Designing a minibinder against a DUF4402 protein

The target is a DUF4402 domain-containing protein from Modestobacter versicolor, or possibly one domain of it: MEDLHFGTIVSSNVAGTVTIAPNGTRTSTGGVTLWGNDHHPAQFAGMKPTAANRPVRMRVGSNSITLTGPGAPMTVGLFRGNTNPATALTNTPRNYQVQQTTNGAFALFVGATLNVNANQAPGTYSGTWTLTLDYQ

The starting binder has 72 residues: MYTLVGESRVIDKDGDIYFAGLHKNEDDDARFSLRKEDSEEKVFYTLDEIQEIFKENEIVFLNIGTVRILPQ

In silico complex, binder last:
């Protein structure tokens, strides 16, 4: 199990984004500078009832969540899973194929995009989010 | 003997937090543990039992997003 971590960044007078891909790569847009390598996607473990190619029904609790901390809140959205194929996760329940092991166990990695304000105040920001898995 | 293969943080409709564990034994049988966050007591379930518990209690996976901002 791993929590979603966008890592360490520096803001500027230009707003931007930080994106964590399900495979662990981090990219930025706009006025955001990436620092170090302390980022990682969220990781979940699950189990399908069978080893067959049955999909797993998934939804995130909200398409957008808020990280709060010392300064202005920031939003996180555009959740993405390492489904097969890799695809968007939204608050609409949908069936996805997952990469699985022989015994129906699977690991799901989830990335997302953080919107960073211009002149974001230094400090640590955090927020909670949820994922629903229903087995078909 | 059952061995822990994976674990996740989950939350029920009342806001109680649990750790759900996947366990397997030598015969490739699976069992699922559920433990309240502040308890050491684990209860083991079959796949069908844990699925029904998740449904009845509206249990979902809980995650935390985090970022650290350095000074400019």
């Amino acid at each position: 199990m791993e929590d979603l971590h966008f890592g360490t960044i520096v803001s500027s007078n230009v707003a931007g984004t930080v994106t964590i891909a399900p495979n662990g790569t981090r990219t930025s847009t706009g006025g955001v500078t990436l620092w170090g390598n302390d980022h990682h996607p969220a990781q979940f473990a699950g189990m399908k009832p069978t080893a067959a190619n049955r999909p797993v029904r998934m939804r995130v609790g909200s398409n957008s969540i808020t990280l709060t901390g010392p300064g202005a809140p920031m939003t996180v959205g555009l959740f993405r899973g390492n489904t097969n194929p890799a695809t968007a996760l939204t608050n609409t329940p949908r069936n996805y194929q997952v990469q699985q092991t022989t015994n129906g166990a699977f690991a799901l990695f989830v990335g997302a995009t953080l919107n960073v304000n211009a002149n974001q105040a230094p400090g640590t920001y955090s927020g909670t989010w949820t994922l629903t898995l229903d087995y078909q | 003997m059952y061995t822990l293969v994976g674990e996740s943080r989950v939350i029920d409709k009342d806001g109680d937090i649990y750790f759900a564990g996947l366990h397997k034994n030598e015969d490739d049988d699976a069992r699922f543990s559920l433990r309240k966050e502040d308890s050491e007591e684990k209860v083991f379930y079959t796949l069908d039992e844990i699925q029904e518990i998740f449904k009845e209690n509206e249990i979902v996976f809980l995650n935390i997003g985090t970022v650290r901002i350095l000074p400019q």

The site centres on a groove between the target's amino-terminal stretch, Glu2 to Ser12, and its strand from Gly123 to Leu133. The binder's fifth strand lies in this groove, making backbone hydrogen bonds to either side, and a short tail follows it. The binder's first three strands and its helix meet a neighbouring surface around target Ala45, Met47 and Asn103.

Every effect reported here rests on a computed assessment of a predicted interface, so neither structures nor outcomes are measured. Each design makes replacements in the baseline, the best binder so far.

Design 1. Carrying isoleucine 64 to asparagine, glycine 65 to asparagine and threonine 66 to leucine, the binder is predicted to attach much less firmly. Backbone pairing survives, with Asn64 adding a hydrogen bond to target Asp3 and Leu66 touching it. Where glycine had no side chain, Asn65 pushes an amide among target Leu4, Phe6, Leu67 and Val76. Burying a polar group there is a plausible cost, though the three replacements cannot be separated.

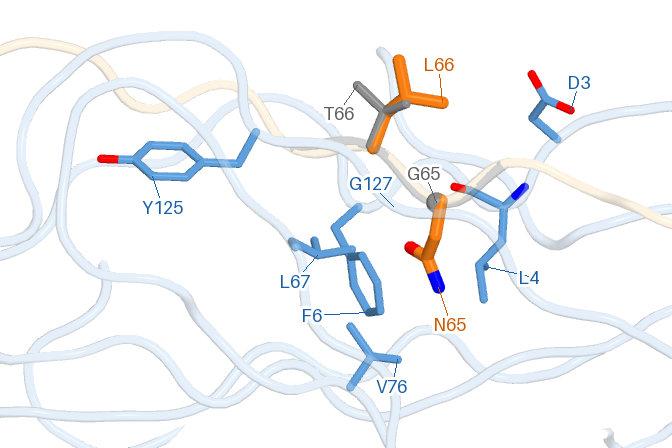
Threonine 66 to leucine and glycine 65 to asparagine near target Asp3, Leu4 and Phe6, with old side chains gray, new ones orange and target residues blue. Only one of the repeated predictions is pictured each time, with dashes for its possible hydrogen bonds; the description keeps to bonds found in a majority of the models.

Design 2. The valine 67 to glutamine change seems, in the model, to hurt. Valine sits among target Phe6, Ile9, Leu67, Leu114 and Tyr125. Glutamine reaches Met74 and bonds to the backbone of Gly7 on the target, but loses side-chain contact with its Leu67 and Tyr125. This pocket probably prefers a compact hydrocarbon to an amide.

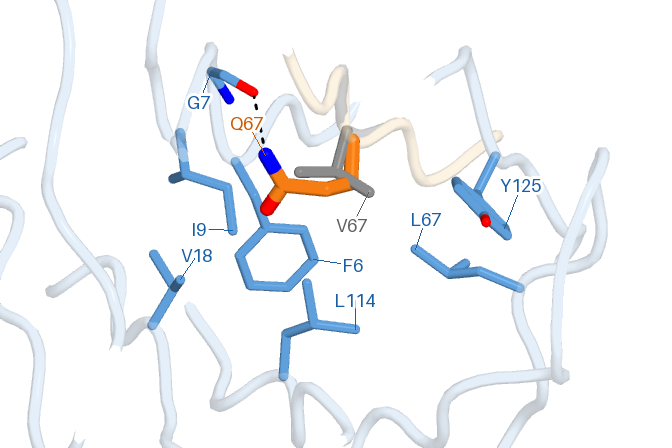
Valine 67 to glutamine among target Phe6, Gly7, Ile9, Leu67 and Tyr125.

Design 3. With glycine 6 to isoleucine, leucine 47 to threonine and valine 60 to lysine, the binder is improved in predicted binding. Gly6 only grazed target Ala45, whereas isoleucine covers Gln43, Phe44, Ala45 and Ala107. Thr47 trades contact with target Pro49 for Asn103 and Gly104, hydrogen bonding to the Asn103 backbone. Lys60 keeps target Thr130 but loses Thr132. The added nonpolar cover and the new bond may each contribute. All three replacements enter the baseline.

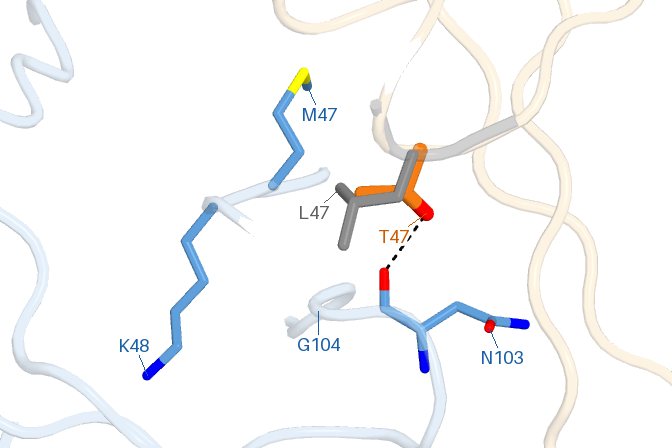
Leucine 47 to threonine near target Met47, Asn103 and Gly104, with the old binder laid onto the new pose.

Design 4. Binding is modelled for lysine 60 to glutamate, which hurts it. Either side chain rests against target Thr130, and glutamate adds a hydrogen bond to Thr132. The charge reversal may matter, but these contacts do not explain the loss.

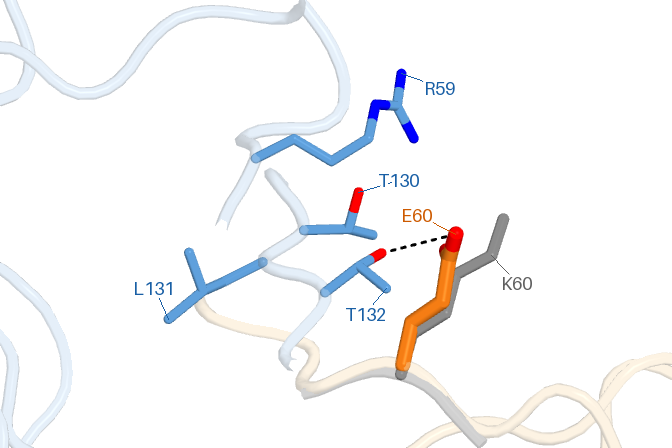
Lysine 60 to glutamate beside target Arg59, Thr130 and Thr132.

Design 5. Carrying alanine 30 to valine, isoleucine 64 to threonine and isoleucine 69 to valine, the binder is expected to attach less firmly. Val30 adds target Ala105 to its Asn103 contact, while Thr64 loses target Asp3 and Val69 loses target Ala121. Binder Glu58 also approaches the like-charged target Asp134. Thinner packing along the groove or this repulsion could be responsible.

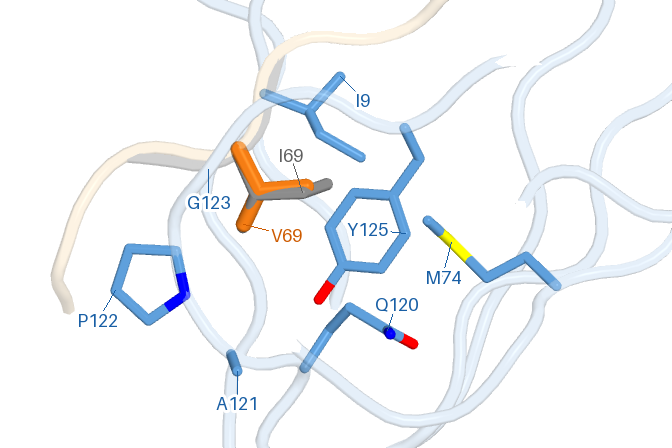
Isoleucine 69 to valine among target Ile9, Ala121, Pro122 and Tyr125.

Design 6. The combination of arginine 9 to glutamine, leucine 62 to methionine and proline 71 to valine seems to hurt predicted binding badly. The binder adopts a different pose. Gln9 loses arginine's salt bridge to target Asp3, and Met62 only brushes the target, as leucine did. Whereas proline touched just target Pro122, Val71 occupies the site by Ile9 and Tyr125 that binder Ile69 held. This suggests that the strand has slipped out of register.

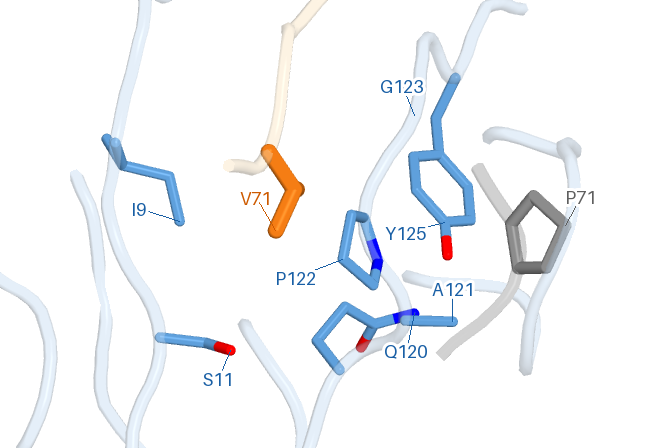
Proline 71 to valine near target Ile9, Pro122 and Tyr125, with the old binder laid onto the new pose.

Design 7. With alanine 20 to histidine, the binder is impaired in predicted binding. Alanine scarcely reached target Ala45, while histidine bonds to its backbone and touches Met47. However, binder Leu22 loses target Ala105, and binder Phe61 loses target Ala45 and Leu131. The ring may gain its contacts by displacing useful neighbours.

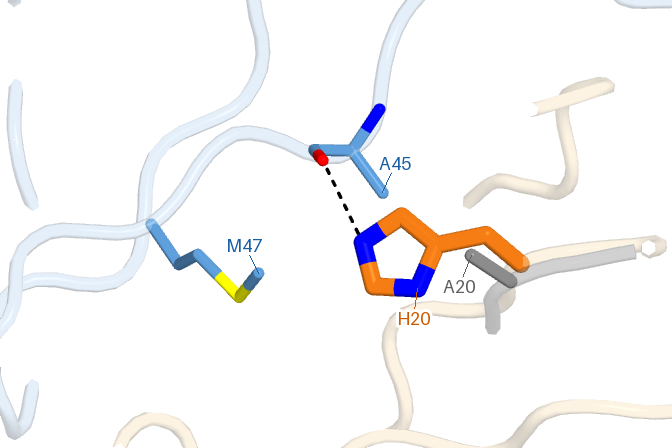
Alanine 20 to histidine beside target Ala45 and Met47.

Design 8. Modelling leucine 22 to glycine shows that it hurts binding. Leucine lies against target Ala105, which glycine can hardly reach, and binder Thr47 loses its bond to target Asn103. Removing the side chain probably uncovers a nonpolar patch and may loosen the binder's second strand.

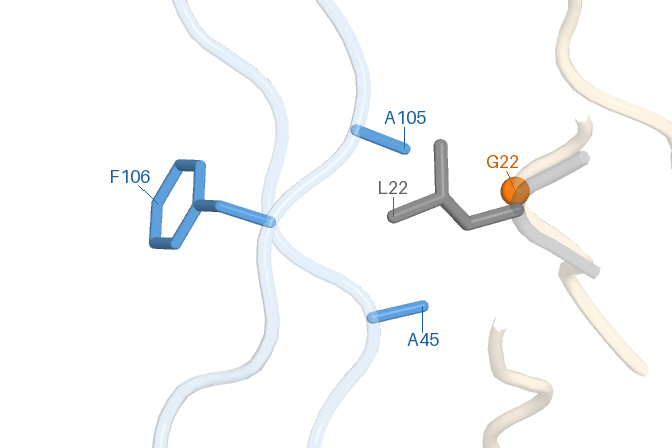
Leucine 22 to glycine near target Ala45, Ala105 and Phe106.

Design 9. Carrying isoleucine 64 to leucine, the binder should, by prediction, attach less firmly. Leucine keeps target Asp3 and adds Ser126 and Gly127, while binder Thr66 loses target His5. Isoleucine branches next to the backbone, which generally suits strands, but the contacts alone give no clear explanation.

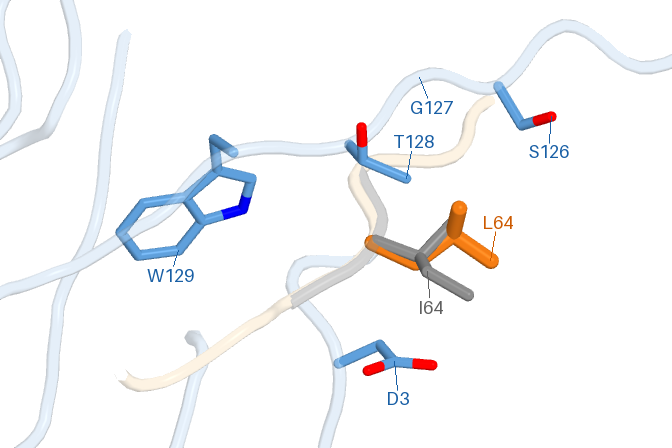
Isoleucine 64 to leucine between target Asp3, Ser126 and Gly127.

Design 10. Changing isoleucine 64 to threonine, threonine 66 to glutamate and arginine 68 to glutamate seems to hurt in the model. Thr64 gains a hydrogen bond to target Asp3, and Glu66 adds contact with target Thr124. Glu68 exchanges arginine's bond to target Thr8 for one to Thr124. Backbone pairing holds, so the cause is uncertain, although neighbouring glutamates on one face of a strand may repel each other.

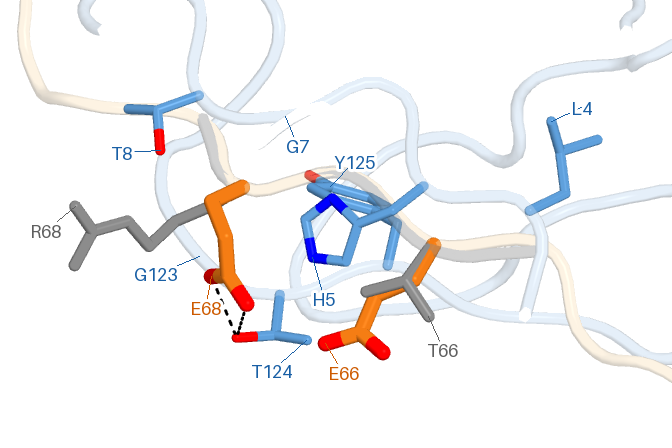
Threonine 66 to glutamate and arginine 68 to glutamate near target His5, Thr8 and Thr124.

Design 11. With asparagine 63 to histidine, isoleucine 69 to phenylalanine and leucine 70 to histidine, the binder is severely impaired in predicted binding. His63 loses asparagine's side-chain bonds to target Glu2, Asp3, Leu4 and Trp129. Phe69 extends to target Ser11, Met74 and Val116, while His70 keeps target Trp35 but gives up Thr8 and Val10. The lost polar network and reduced nonpolar cover are both plausible costs.

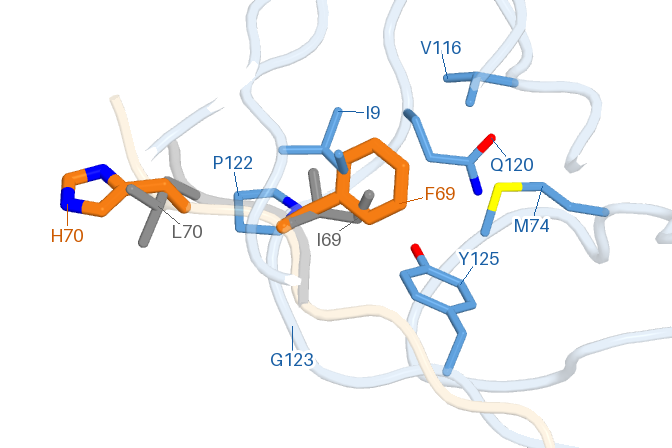
Isoleucine 69 to phenylalanine and leucine 70 to histidine, with target Ile9, Met74, Val116 and Tyr125.

Design 12. Binding is computed for serine 8 to asparagine, which helps it. Serine bonds to the backbone of target Ala45. Asparagine keeps that bond, adds one to the Gln43 backbone and rests against Phe44, while the backbone of binder Glu7 gains a bond to target Glu2. An amide can both donate and accept hydrogen bonds, which probably suits this exposed strand edge. Asn8 joins the baseline.

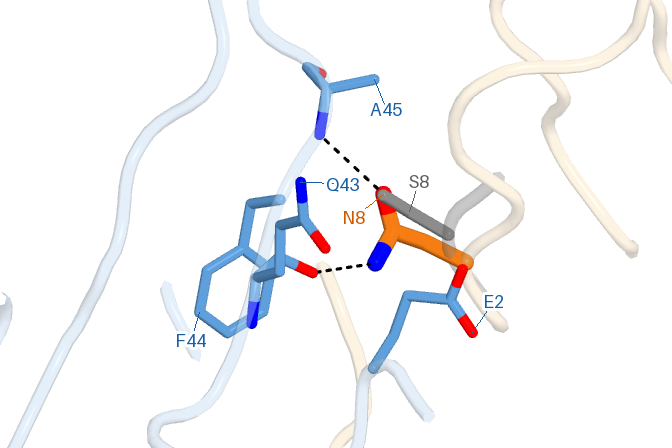
Serine 8 to asparagine beside target Gln43, Phe44 and Ala45.

Design 13. Carrying leucine 22 to glutamate, arginine 68 to lysine and isoleucine 69 to valine, the binder is predicted to attach far less firmly. Glu22 leaves target Ala45 and Ala105, Lys68 loses target Thr8, and Val69 loses target Ala121. Binder Ile6 also withdraws from target Gln43, Phe44 and Ala107. Design 8 makes the loss of Leu22 a likely contributor, since a carboxylate is a poor substitute on a nonpolar patch.

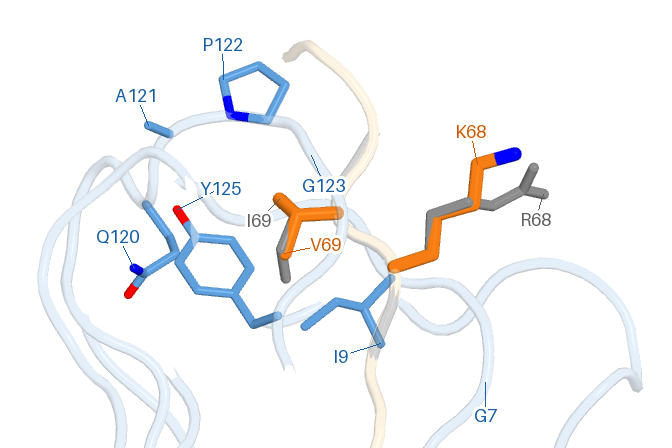
Isoleucine 69 to valine and arginine 68 to lysine near target Gly7, Ile9, Ala121 and Tyr125.

Design 14. The glutamate 7 to aspartate change seems to hurt greatly in the prediction. The backbone bond to target Glu2 disappears, and binder Leu22 and Gln51 lose target Ala105 and Tyr135, respectively. Aspartate is generally a poor strand former and may disturb the binder's first strand, but the contacts hardly account for so large an effect.

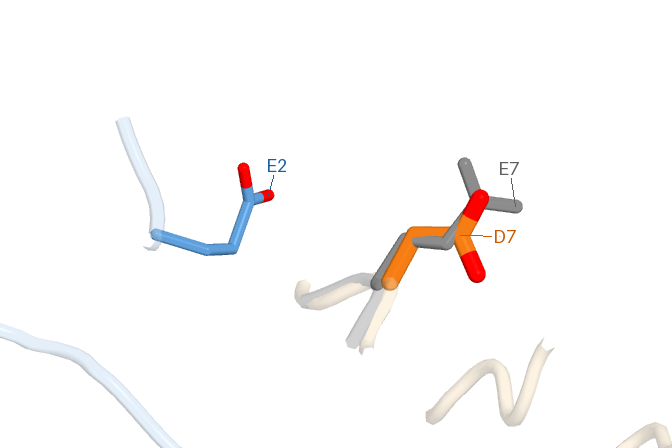
Glutamate 7 to aspartate beside target Glu2.

Design 15. With threonine 66 to glutamate, the binder is essentially unchanged in predicted binding. Glutamate preserves the backbone bonds to target Leu4 and Phe6 and the contact with His5, and adds Thr124. This side chain probably faces outward enough to tolerate a charge, and it is unlikely to explain design 10 by itself. The baseline keeps threonine.

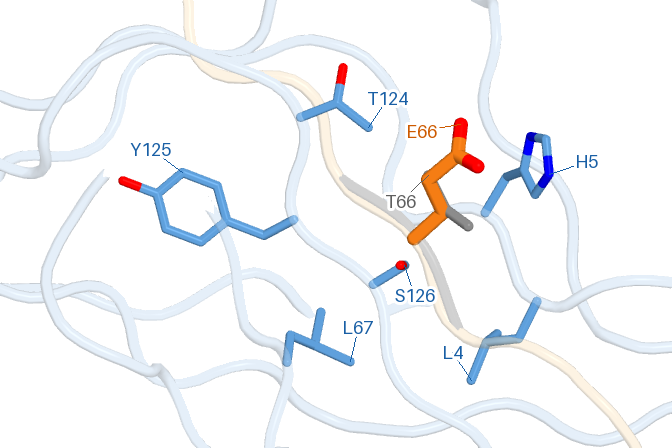
Threonine 66 to glutamate near target Leu4, His5 and Thr124.

Design 16. Binding is modelled for asparagine 8 to leucine, isoleucine 64 to leucine and arginine 68 to methionine, which together neither help nor hurt it appreciably. Leu8 swaps hydrogen bonds for contact with target Glu2, Phe44 and Ala45. Leu64 reaches target Asp3, Ser126 and Gly127, and Met68 touches target Thr8 and Thr124 without arginine's side-chain bond. Binder Ile6 loses contacts, while binder Asp28 and Ala30 gain backbone pairing with target Asn103. Since Leu64 hurt in design 9, gains and losses may be cancelling. The baseline stays.

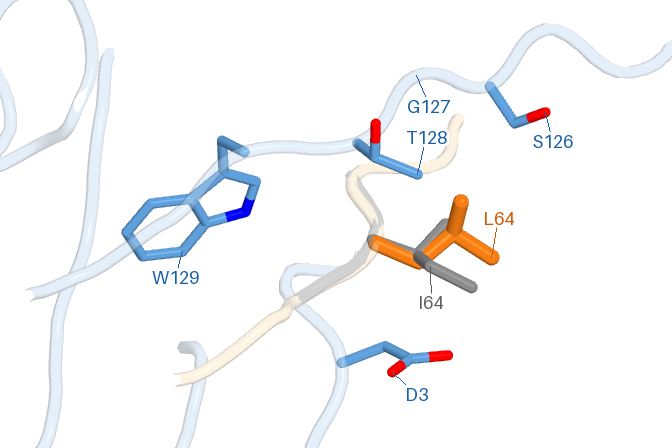
Isoleucine 64 to leucine near target Asp3, Ser126, Gly127 and Trp129.

Design 17. Carrying isoleucine 69 to leucine, the binder is expected to attach with about equal firmness. Leucine loses target Ala121 but retains Ile9, Gln120, Pro122 and Tyr125. The Ala121 contact therefore looks dispensable, and its loss is a weak explanation for designs 5 and 13. Isoleucine is retained.

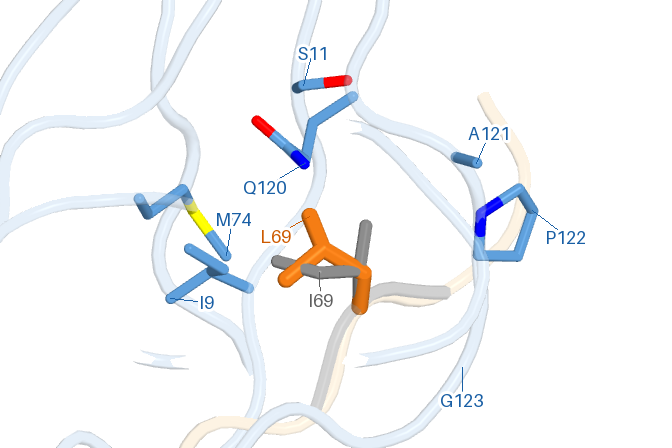
Isoleucine 69 to leucine among target Ile9, Gln120, Ala121 and Pro122.

Design 18. The combination of asparagine 8 to serine, asparagine 63 to serine and isoleucine 64 to threonine seems to hurt computed binding. Ser8 gives up target Gln43 and Phe44, reversing design 12. Ser63 and Thr64 bond to target Asp3, but asparagine 63's side-chain bonds to target Glu2, Leu4 and Trp129 are gone. The shorter side chains probably span these polar sites less well.

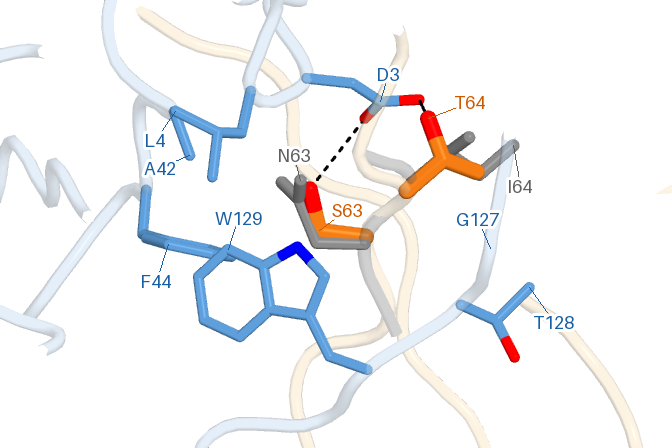
Asparagine 63 to serine and isoleucine 64 to threonine near target Asp3, Leu4, Phe44 and Trp129.

The best binder overall is design 12, which carries Ile6, Asn8, Thr47 and Lys60. Its interface is confidently modelled, and it is predicted to bind better than the start: MYTLVIENRVIDKDGDIYFAGLHKNEDDDARFSLRKEDSEEKVFYTTDEIQEIFKENEIKFLNIGTVRILPQ

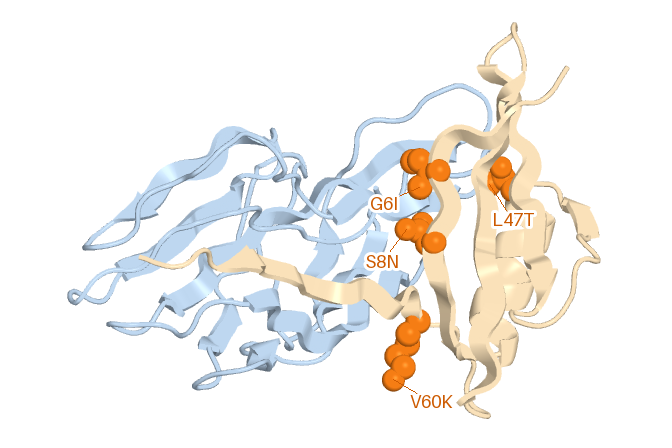
The final complex, with the target pale blue, the binder pale orange and side chains that differ from the start as orange spheres.

What does this target want? The predictions favor a binder strand paired in register along both sides of the groove. Binder Phe61 covers target Phe44, Leu131 and Leu133, and Asn63 ties the target's amino-terminal backbone to its Trp129. They favor a compact nonpolar side chain at binder position 67, isoleucine or leucine at 69, and, less certainly, isoleucine at 64, glycine at 65 and leucine at 70. Position 66 accepts threonine or glutamate.

Beside the groove, the predictions favor leucine at binder position 22, a small residue at 20, glutamate at 7 and asparagine over serine at 8. Binder Ile6, Thr47 and Lys60 are supported as a group, with lysine also preferred to glutamate on its own. The models argue against burying amides in the groove's nonpolar pockets, stripping cover from target Ala105, and changing binder Arg9, Leu62 and Pro71 together. Added contacts are no guarantee, since several designs gain them and are still predicted to bind less well.